Review of a three-helix minibinder against a plant O-methyltransferase domain

The surface covered here is a mostly helical face of the target, an O-methyltransferase domain-containing protein from Mesangiospermae. It is rich in greasy and aromatic side chains, with histidines and a few acids among them. Enzymes of this family move a methyl group onto a hydroxyl of a small molecule. The binder is a 66-residue minibinder made of three helices. Structures and outcomes alike are computed, a model's estimate of binding and not a laboratory measurement.

Target sequence: MKDAVLEGGIPFNRAYGMNSFDYHGKDLRFNKIFNDSLANHSTITMKKMLDTYEGFQGLNSLVDVGGGTGASLNMIISKYPTIKGINFDLPHVIQNSPSYPGIEHIGGDMFVSVPKADAIFIKWVCHDWSDDHCVEFLKNCYASIPDHGKVIVCEYNLPIVPGTGHAWTVFQVDMIMLANNYGKERTEEEFETLAKRAGFQGFRVACFAYDTAVMEFLKKN
Starting design: SERREVLRALRRERRRFLEARDDDDDDATIRAKQRLVHIMPRIYKRFGDDPEVRDTIEEILEVLSQ

The predicted pose of the binder on its target:
Amino acid sequence: MKDAVLEGGIPFNRAYGMNSFDYHGKDLRFNKIFNDSLANHSTITMKKMLDTYEGFQGLNSLVDVGGGTGASLNMIISKYPTIKGINFDLPHVIQNSPSYPGIEHIGGDMFVSVPKADAIFIKWVCHDWSDDHCVEFLKNCYASIPDHGKVIVCEYNLPIVPGTGHAWTVFQVDMIMLANNYGKERTEEEFETLAKRAGFQGFRVACFAYDTAVMEFLKKN
Amino acid sequence: SERREVLRALRRERRRFLEARDDDDDDATIRAKQRLVHIMPRIYKRFGDDPEVRDTIEEILEVLSQ
Repeated sequence: MKDAVLEGGIPFNRAYGMNSFDYHGKDLRFNKIFNDSLANHSTITMKKMLDTYEGFQGLNSLVDVGGGTGASLNMIISKYPTIKGINFDLPHVIQNSPSYPGIEHIGGDMFVSVPKADAIFIKWVCHDWSDDHCVEFLKNCYASIPDHGKVIVCEYNLPIVPGTGHAWTVFQVDMIMLANNYGKERTEEEFETLAKRAGFQGFRVACFAYDTAVMEFLKKN
Repeated sequence: SERREVLRALRRERRRFLEARDDDDDDATIRAKQRLVHIMPRIYKRFGDDPEVRDTIEEILEVLSQ
């Protein structure tokens, strides 16, 4: 078993609002199972997204903001090998990331600046942050794409009517977490509001990967 | 209590996952798994010191790894 996995480096801990499980000696099996489940969930979502979403076609470059170790971006670049991929996360997150063909790992802070690219991909980051924080880093994303560029945001969309369907469980947990400052889930209309506050002129839901919406924030019409 | 509500949510989604899997409904199975994986990290962050919550999450993770 590779030591990096056992040392609790979770590639998606920011995207899921959690660090690795820390329990001395006894948590190694638990941490591995949990990290494997997070990675499996991301893989399943990305496979479905790549089957249904065509918006990566024709891009010359793509930044994954909050991309962790680069596994999601690697799936995109593997399908679209002419895209130059940039995996962007905090320096300590990318320091132990695997090398992937066609992907550059860049350490930084999305609240300071975001690398330039034709498009920016953001999966399960917004739900960790308040509206004001989301607008702050989305403005940096806006500044980092050309006029014809877009930001691709993947998140659950909360239902408008409480208690409907299987998404109700996500809503109940979000209500508990919001009261304790652990981020926020949002409706489609709330995501559109974030996009408008950040300066984007267009907003659309392009498709769904199961219950995860793939939304495009368009810089210019 | 909030603790009791998160346990109910975990157990409800575990049941939905198992029922979908037993019915061979792949789409429903994946959606239930995704809801569980989506809520568990946030529940663990808040309630990870609670033995019943930790045990419930561990049971779910074992089922999902099968």

In the starting model, helix 2 of the binder does most of the work. Its I30 and R31 meet the target's Y210, and R31 also pairs with D211. Q34 and V37 sit by H41, H38 lies among H127, Y156 and E185, and R42 forms salt bridges with D174 and E185. Helix 1 touches I176, H166 and T169, while helix 3 leans on F30 and F34. Each candidate below is built on the working design, which at first is this starting sequence.

The first candidate carries I39R, midway along helix 2. It scores level with the working design, which stays unchanged. I39 packs against the target's V170 and V173; R39 lies along M175 instead, and the binder shifts in its modelled pose. Arginine's long aliphatic stem may replace some of the lost greasy contact.

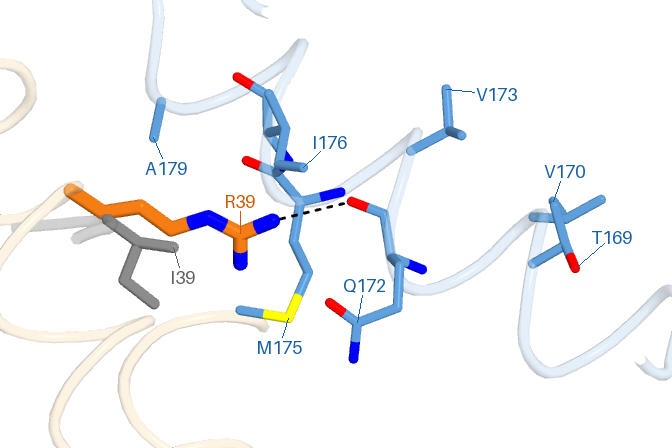
I39R, with the old side chain in gray, the new one in orange and target residues including V170, V173 and M175 in blue. The close-ups each come from a single predicted structure, whose polar contacts are dashed; a bond that most other predictions lack is treated as absent in the text.

The next candidate combines Q34H/H38Y, two mutations one turn apart on helix 2. The modelled interaction is essentially unchanged, and neither mutation is kept. Q34 packs on the target's H41 and hydrogen-bonds to T45; H34 bonds to H41 and also reaches I44 and Y210. At 38, the histidine already touches H127 and Y156 and bonds to E185, and the tyrosine adds a hydrogen bond to H127. These extra contacts bring no predicted gain, and the model doesn't show why.

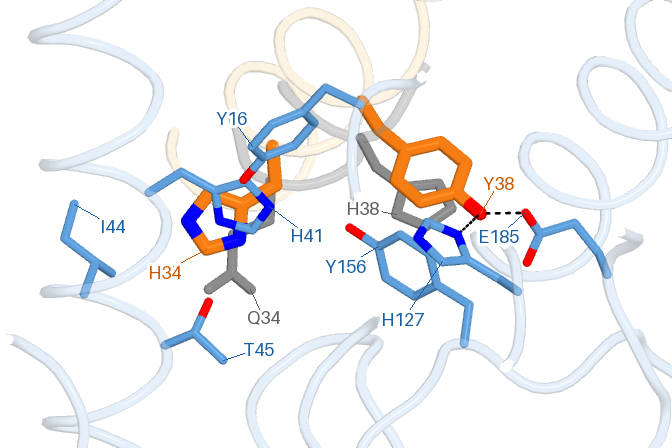
Q34H and H38Y, beside target residues including H41, I44, H127, Y156 and E185.

E5D/E62D shortens two acids, one on helix 1 and one on helix 3. The computed result is flat, so the working design stands. E5 only grazes the target's I176, and D5 loses even that. E62 has no lasting contact, whereas D62 forms a salt bridge with R29. One salt bridge at the rim may add little because water competes for the charges.

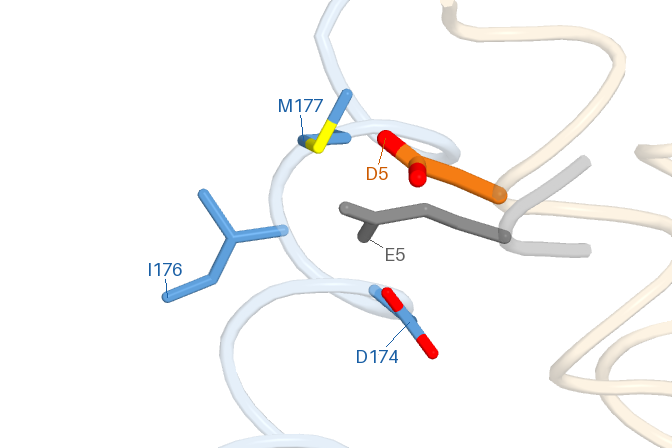
E5D, near the target's D174, I176 and M177.

R31N/R54W removes two arginines, from helix 2 and helix 3. The candidate ranks about even with the working design and isn't carried forward. R31 packs on Y210, bonds to its backbone and forms a salt bridge with D211; N31 makes only slight contact with either. R54 pairs with the target's D27, while W54 packs on Y23 and K26. K33 also loses its hydrogen bond to N40. The tryptophan's broad aromatic surface may offset the lost charge pairs, but the two mutations aren't tested apart.

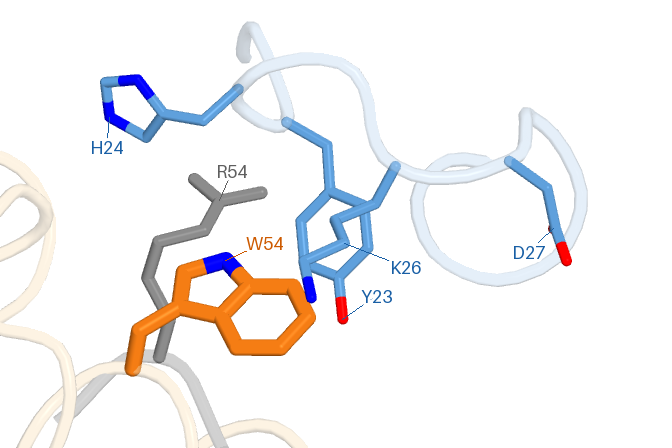
R54W, with the target's Y23, H24, K26 and D27.

R46M lies near the end of helix 2. It is predicted to neither stabilize nor destabilize the complex, and R46 is retained. The arginine packs on the target's M177 and N180; the methionine keeps both and adds I176 and Y182. Greasy contact gained and charge given up may roughly cancel.

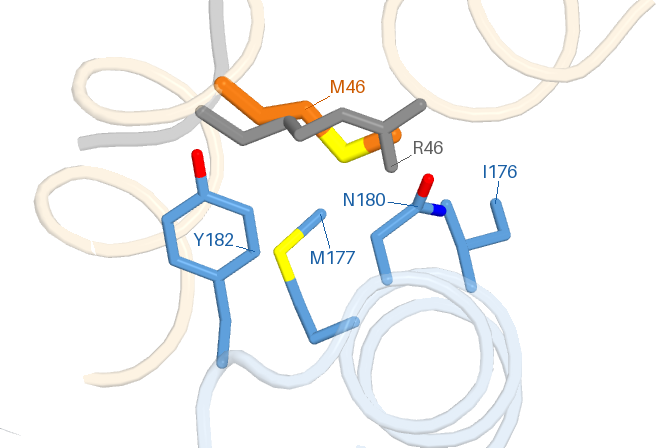
R46M, against the target's I176, M177, N180 and Y182.

K45R changes the neighbouring residue and preserves its positive charge. No real difference is computed, and K45 remains. The lysine has no steady partner on the target, while the arginine packs on Y182. A single added contact at an otherwise idle position seems to count for little.

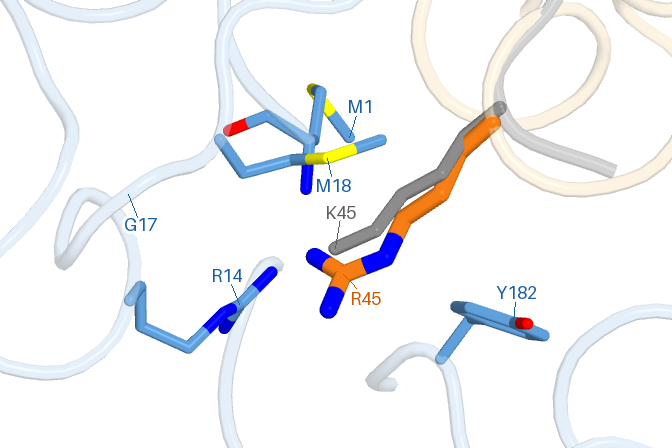
K45R, with target residues including R14, M18 and Y182.

Y44F/E62R pairs a lost hydroxyl on helix 2 with a charge reversal on helix 3. The candidate scores about the same as the working design, which is left as it is. Y44 packs on the target's F21, and F44 spreads over F21, Y23 and F30. Neither E62 nor R62 holds a steady contact, though R35 gains a hydrogen bond to H166. In this model Y44's hydroxyl bonds to nothing on the target, which may be why losing it costs little.

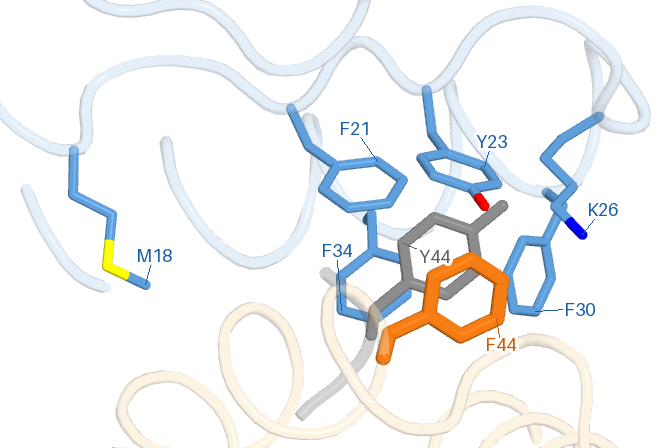
Y44F, among target residues including F21, Y23, F30 and F34.

E2R/H38Y joins a charge reversal near the start of helix 1 to the tyrosine already seen at position 38. The modelled interaction gets much stronger, and both mutations enter the working design. E2 packs on the target's I176, and R2 has no steady contact. Y38 packs on M18, H127, Y156 and E185, with hydrogen bonds to H127 and E185. Elsewhere, Q34 now bonds to the backbone of H41, V37 reaches S37, and R42 packs on Y16. Tyrosine suits this mixed aromatic and polar pocket, but it made nearly the same contacts beside Q34H without a gain. The contacts therefore don't explain the size of the jump, and the credit can't be divided between the two mutations.

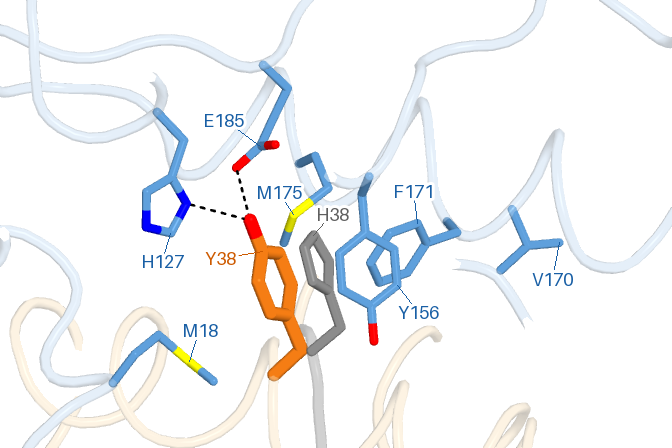
H38Y, with target residues including M18, H127, Y156 and E185.

I30V/R42E trims a greasy side chain at the start of helix 2 and reverses a charge further along it. This one is computed to be unfavorable, and the working design keeps I30 and R42. V30 still packs on the target's Y210. R42 packs on Y16, whereas E42 packs on M177 and forms a salt bridge with R14. R31 loses its hydrogen bond to the backbone of Y210. Negative charge at 42 may sit poorly near the target's acids D174 and E185, though the valine could share the blame.

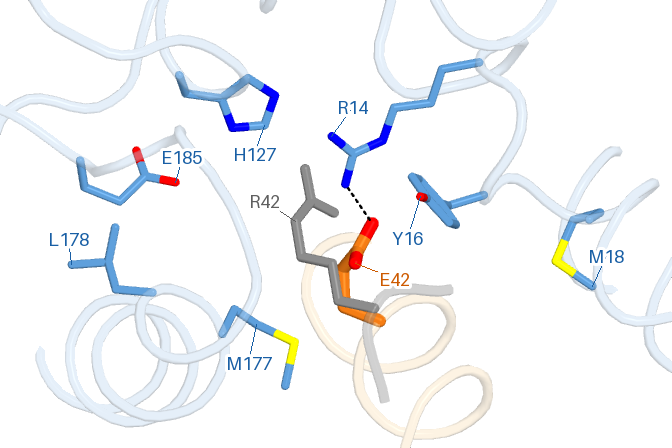
R42E, near target residues including R14, Y16, M177 and E185.

L61N/E62D alters two adjacent residues on helix 3. The outcome is a near tie, and neither mutation is adopted. L61 packs on the target's F30, I33 and F34, which N61 hardly reaches, and D62 gives up E62's salt bridge with R29. Meanwhile Y44 exchanges a hydrogen bond to the backbone of H24 for one to the target's D27, and packs on F30 and F34. That new aromatic contact may make up for the lost leucine.

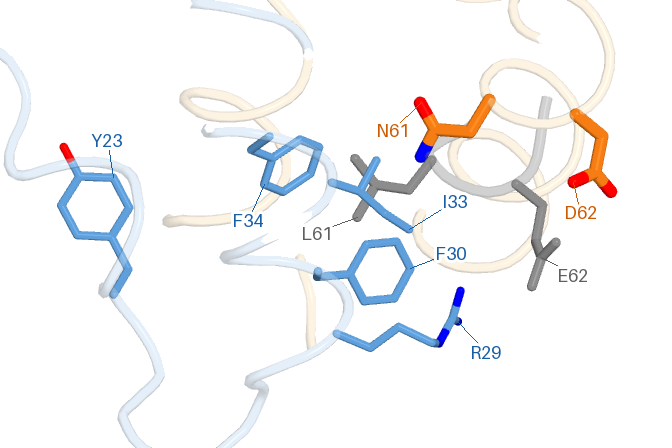
L61N and E62D, facing the target's Y23, R29, F30, I33 and F34.

E58G strips the side chain from a helix 3 residue. The candidate falls far below the working design, and E58 stays. The glutamate hydrogen-bonds to the target's Y23 and to the backbone of K26, and it packs on Y23 and F30. G58 is left with faint contact to the two aromatics. With no side chain, glycine can't replace those interactions, the likeliest reason for the predicted loss.

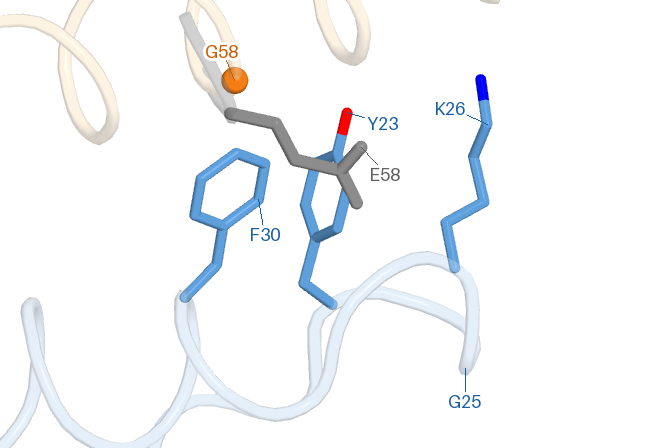
E58G, beside the target's Y23, G25, K26 and F30.

D27R reverses the charge of the binder's own D27, at the start of helix 2. It is predicted to destabilize the complex severely, and the aspartate is kept. D27 packs on the target's Y210; for R27 the model can't settle on a reliable placement. One modest contact doesn't account for so large a drop, and the cause stays open.

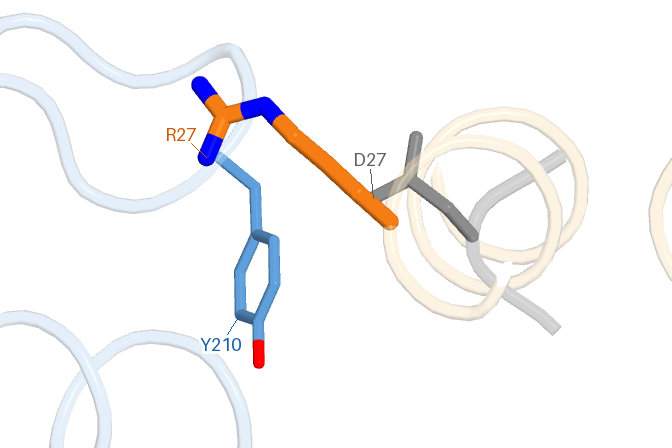
D27R, near the target's Y210.

I30M/I43V changes two greasy residues of helix 2 for others of different shape. The modelled interaction gets weaker, so both isoleucines remain. M30 keeps the target's Y210 and adds I44, and V43 lightly touches V173 and M177, where I43 had no steady contact. Yet the pose shifts: V37 loses L38, P41 loses F21, and Q34 trades the backbone of H41 for that of A209. The altered shapes may disturb the fit of the helix as a whole, with no telling which mutation matters more.

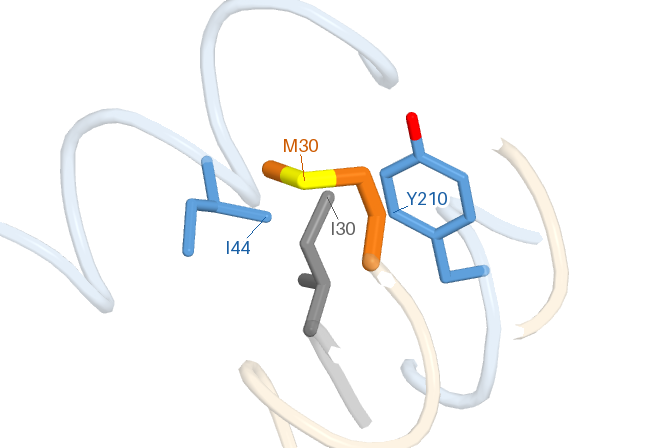
I30M, with the target's I44 and Y210.

Q34L replaces a polar side chain with a greasy one in the middle of helix 2. The candidate scores above the working design, and L34 joins R2 and Y38 in it. Q34 uses its side chain to bond to T45 and to the backbone of H41. L34 gives up the T45 bond, while its own backbone bonds to H41 and its side chain packs on H41, I44 and Y210. Y44 again turns to the target's D27, F30 and F34. An aliphatic side chain should suit I44 and Y210 better than a polar one; H34 reached both without a gain, though it was tested together with H38Y.

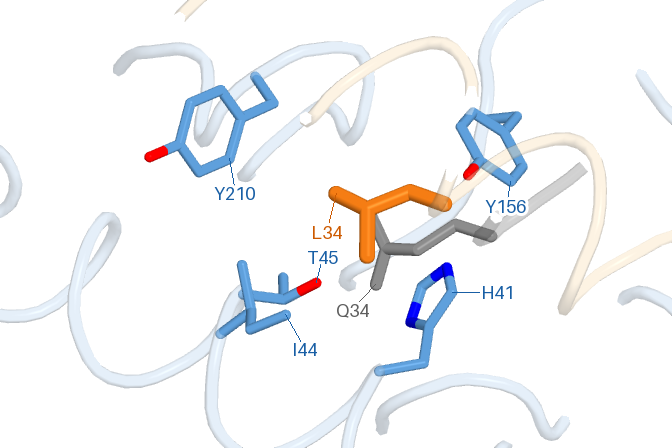
Q34L, among target residues including H41, I44, T45 and Y210.

M40R/K45W puts two larger side chains on helix 2. It is computed to be strongly unfavorable, and M40 and K45 are kept. M40 grazes the target's F34 and K45 grazes F21; R40 packs on F34 and W45 on Y182. The binder shifts, however, and Y44 loses its hydrogen bond to the target's D27 while I57 loses F34. The added bulk may push the helix out of place, but the pair can't be separated.

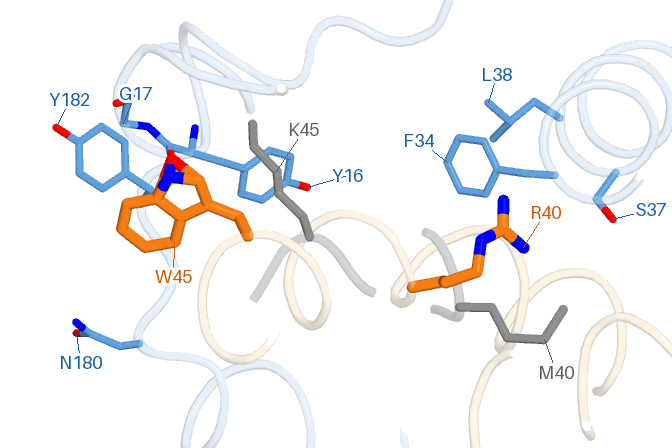
M40R and K45W, with target residues including Y16, F34, L38 and Y182.

The overall best is therefore the starting design with E2R, Q34L and H38Y, predicted to bind far more strongly than the start.

Best design: SRRREVLRALRRERRRFLEARDDDDDDATIRAKLRLVYIMPRIYKRFGDDPEVRDTIEEILEVLSQ

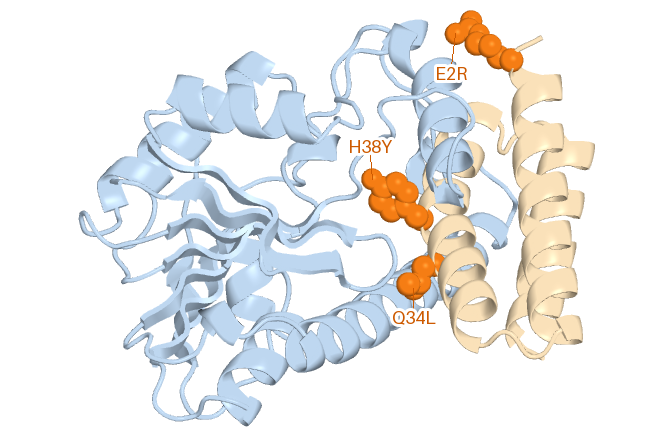
The whole complex, target in pale blue and binder in pale orange, with the side chains that differ from the start as orange spheres.

What this target wants, as far as the predictions go, is a second helix that alternates greasy and polar contacts. Position 34 favors an aliphatic side chain against I44 and Y210. Position 38 suits a tyrosine that can pack on W124 and Y156 and bond to H127 and E185, though its benefit appears only alongside E2R. Arginines at 35 and 42 answer the acids D211, D174 and E185; a glutamate at 42 is best avoided, with the caution that it was tested with I30V. I30 is worth keeping, since both candidates that change it score lower, each with a second mutation. On helix 3, position 58 needs a real side chain, and glutamate serves well beside Y23, R29 and F30. Greasy or aromatic residues at 44, 57 and 61 fit the patch around F30 and F34, although L61N costs little when paired with E62D. Positions 39, 46 and 62 tolerate the changes tried, as does 45 for arginine. The predictions speak against arginine at the binder's position 27, and against adding bulk at 40 and 45 together.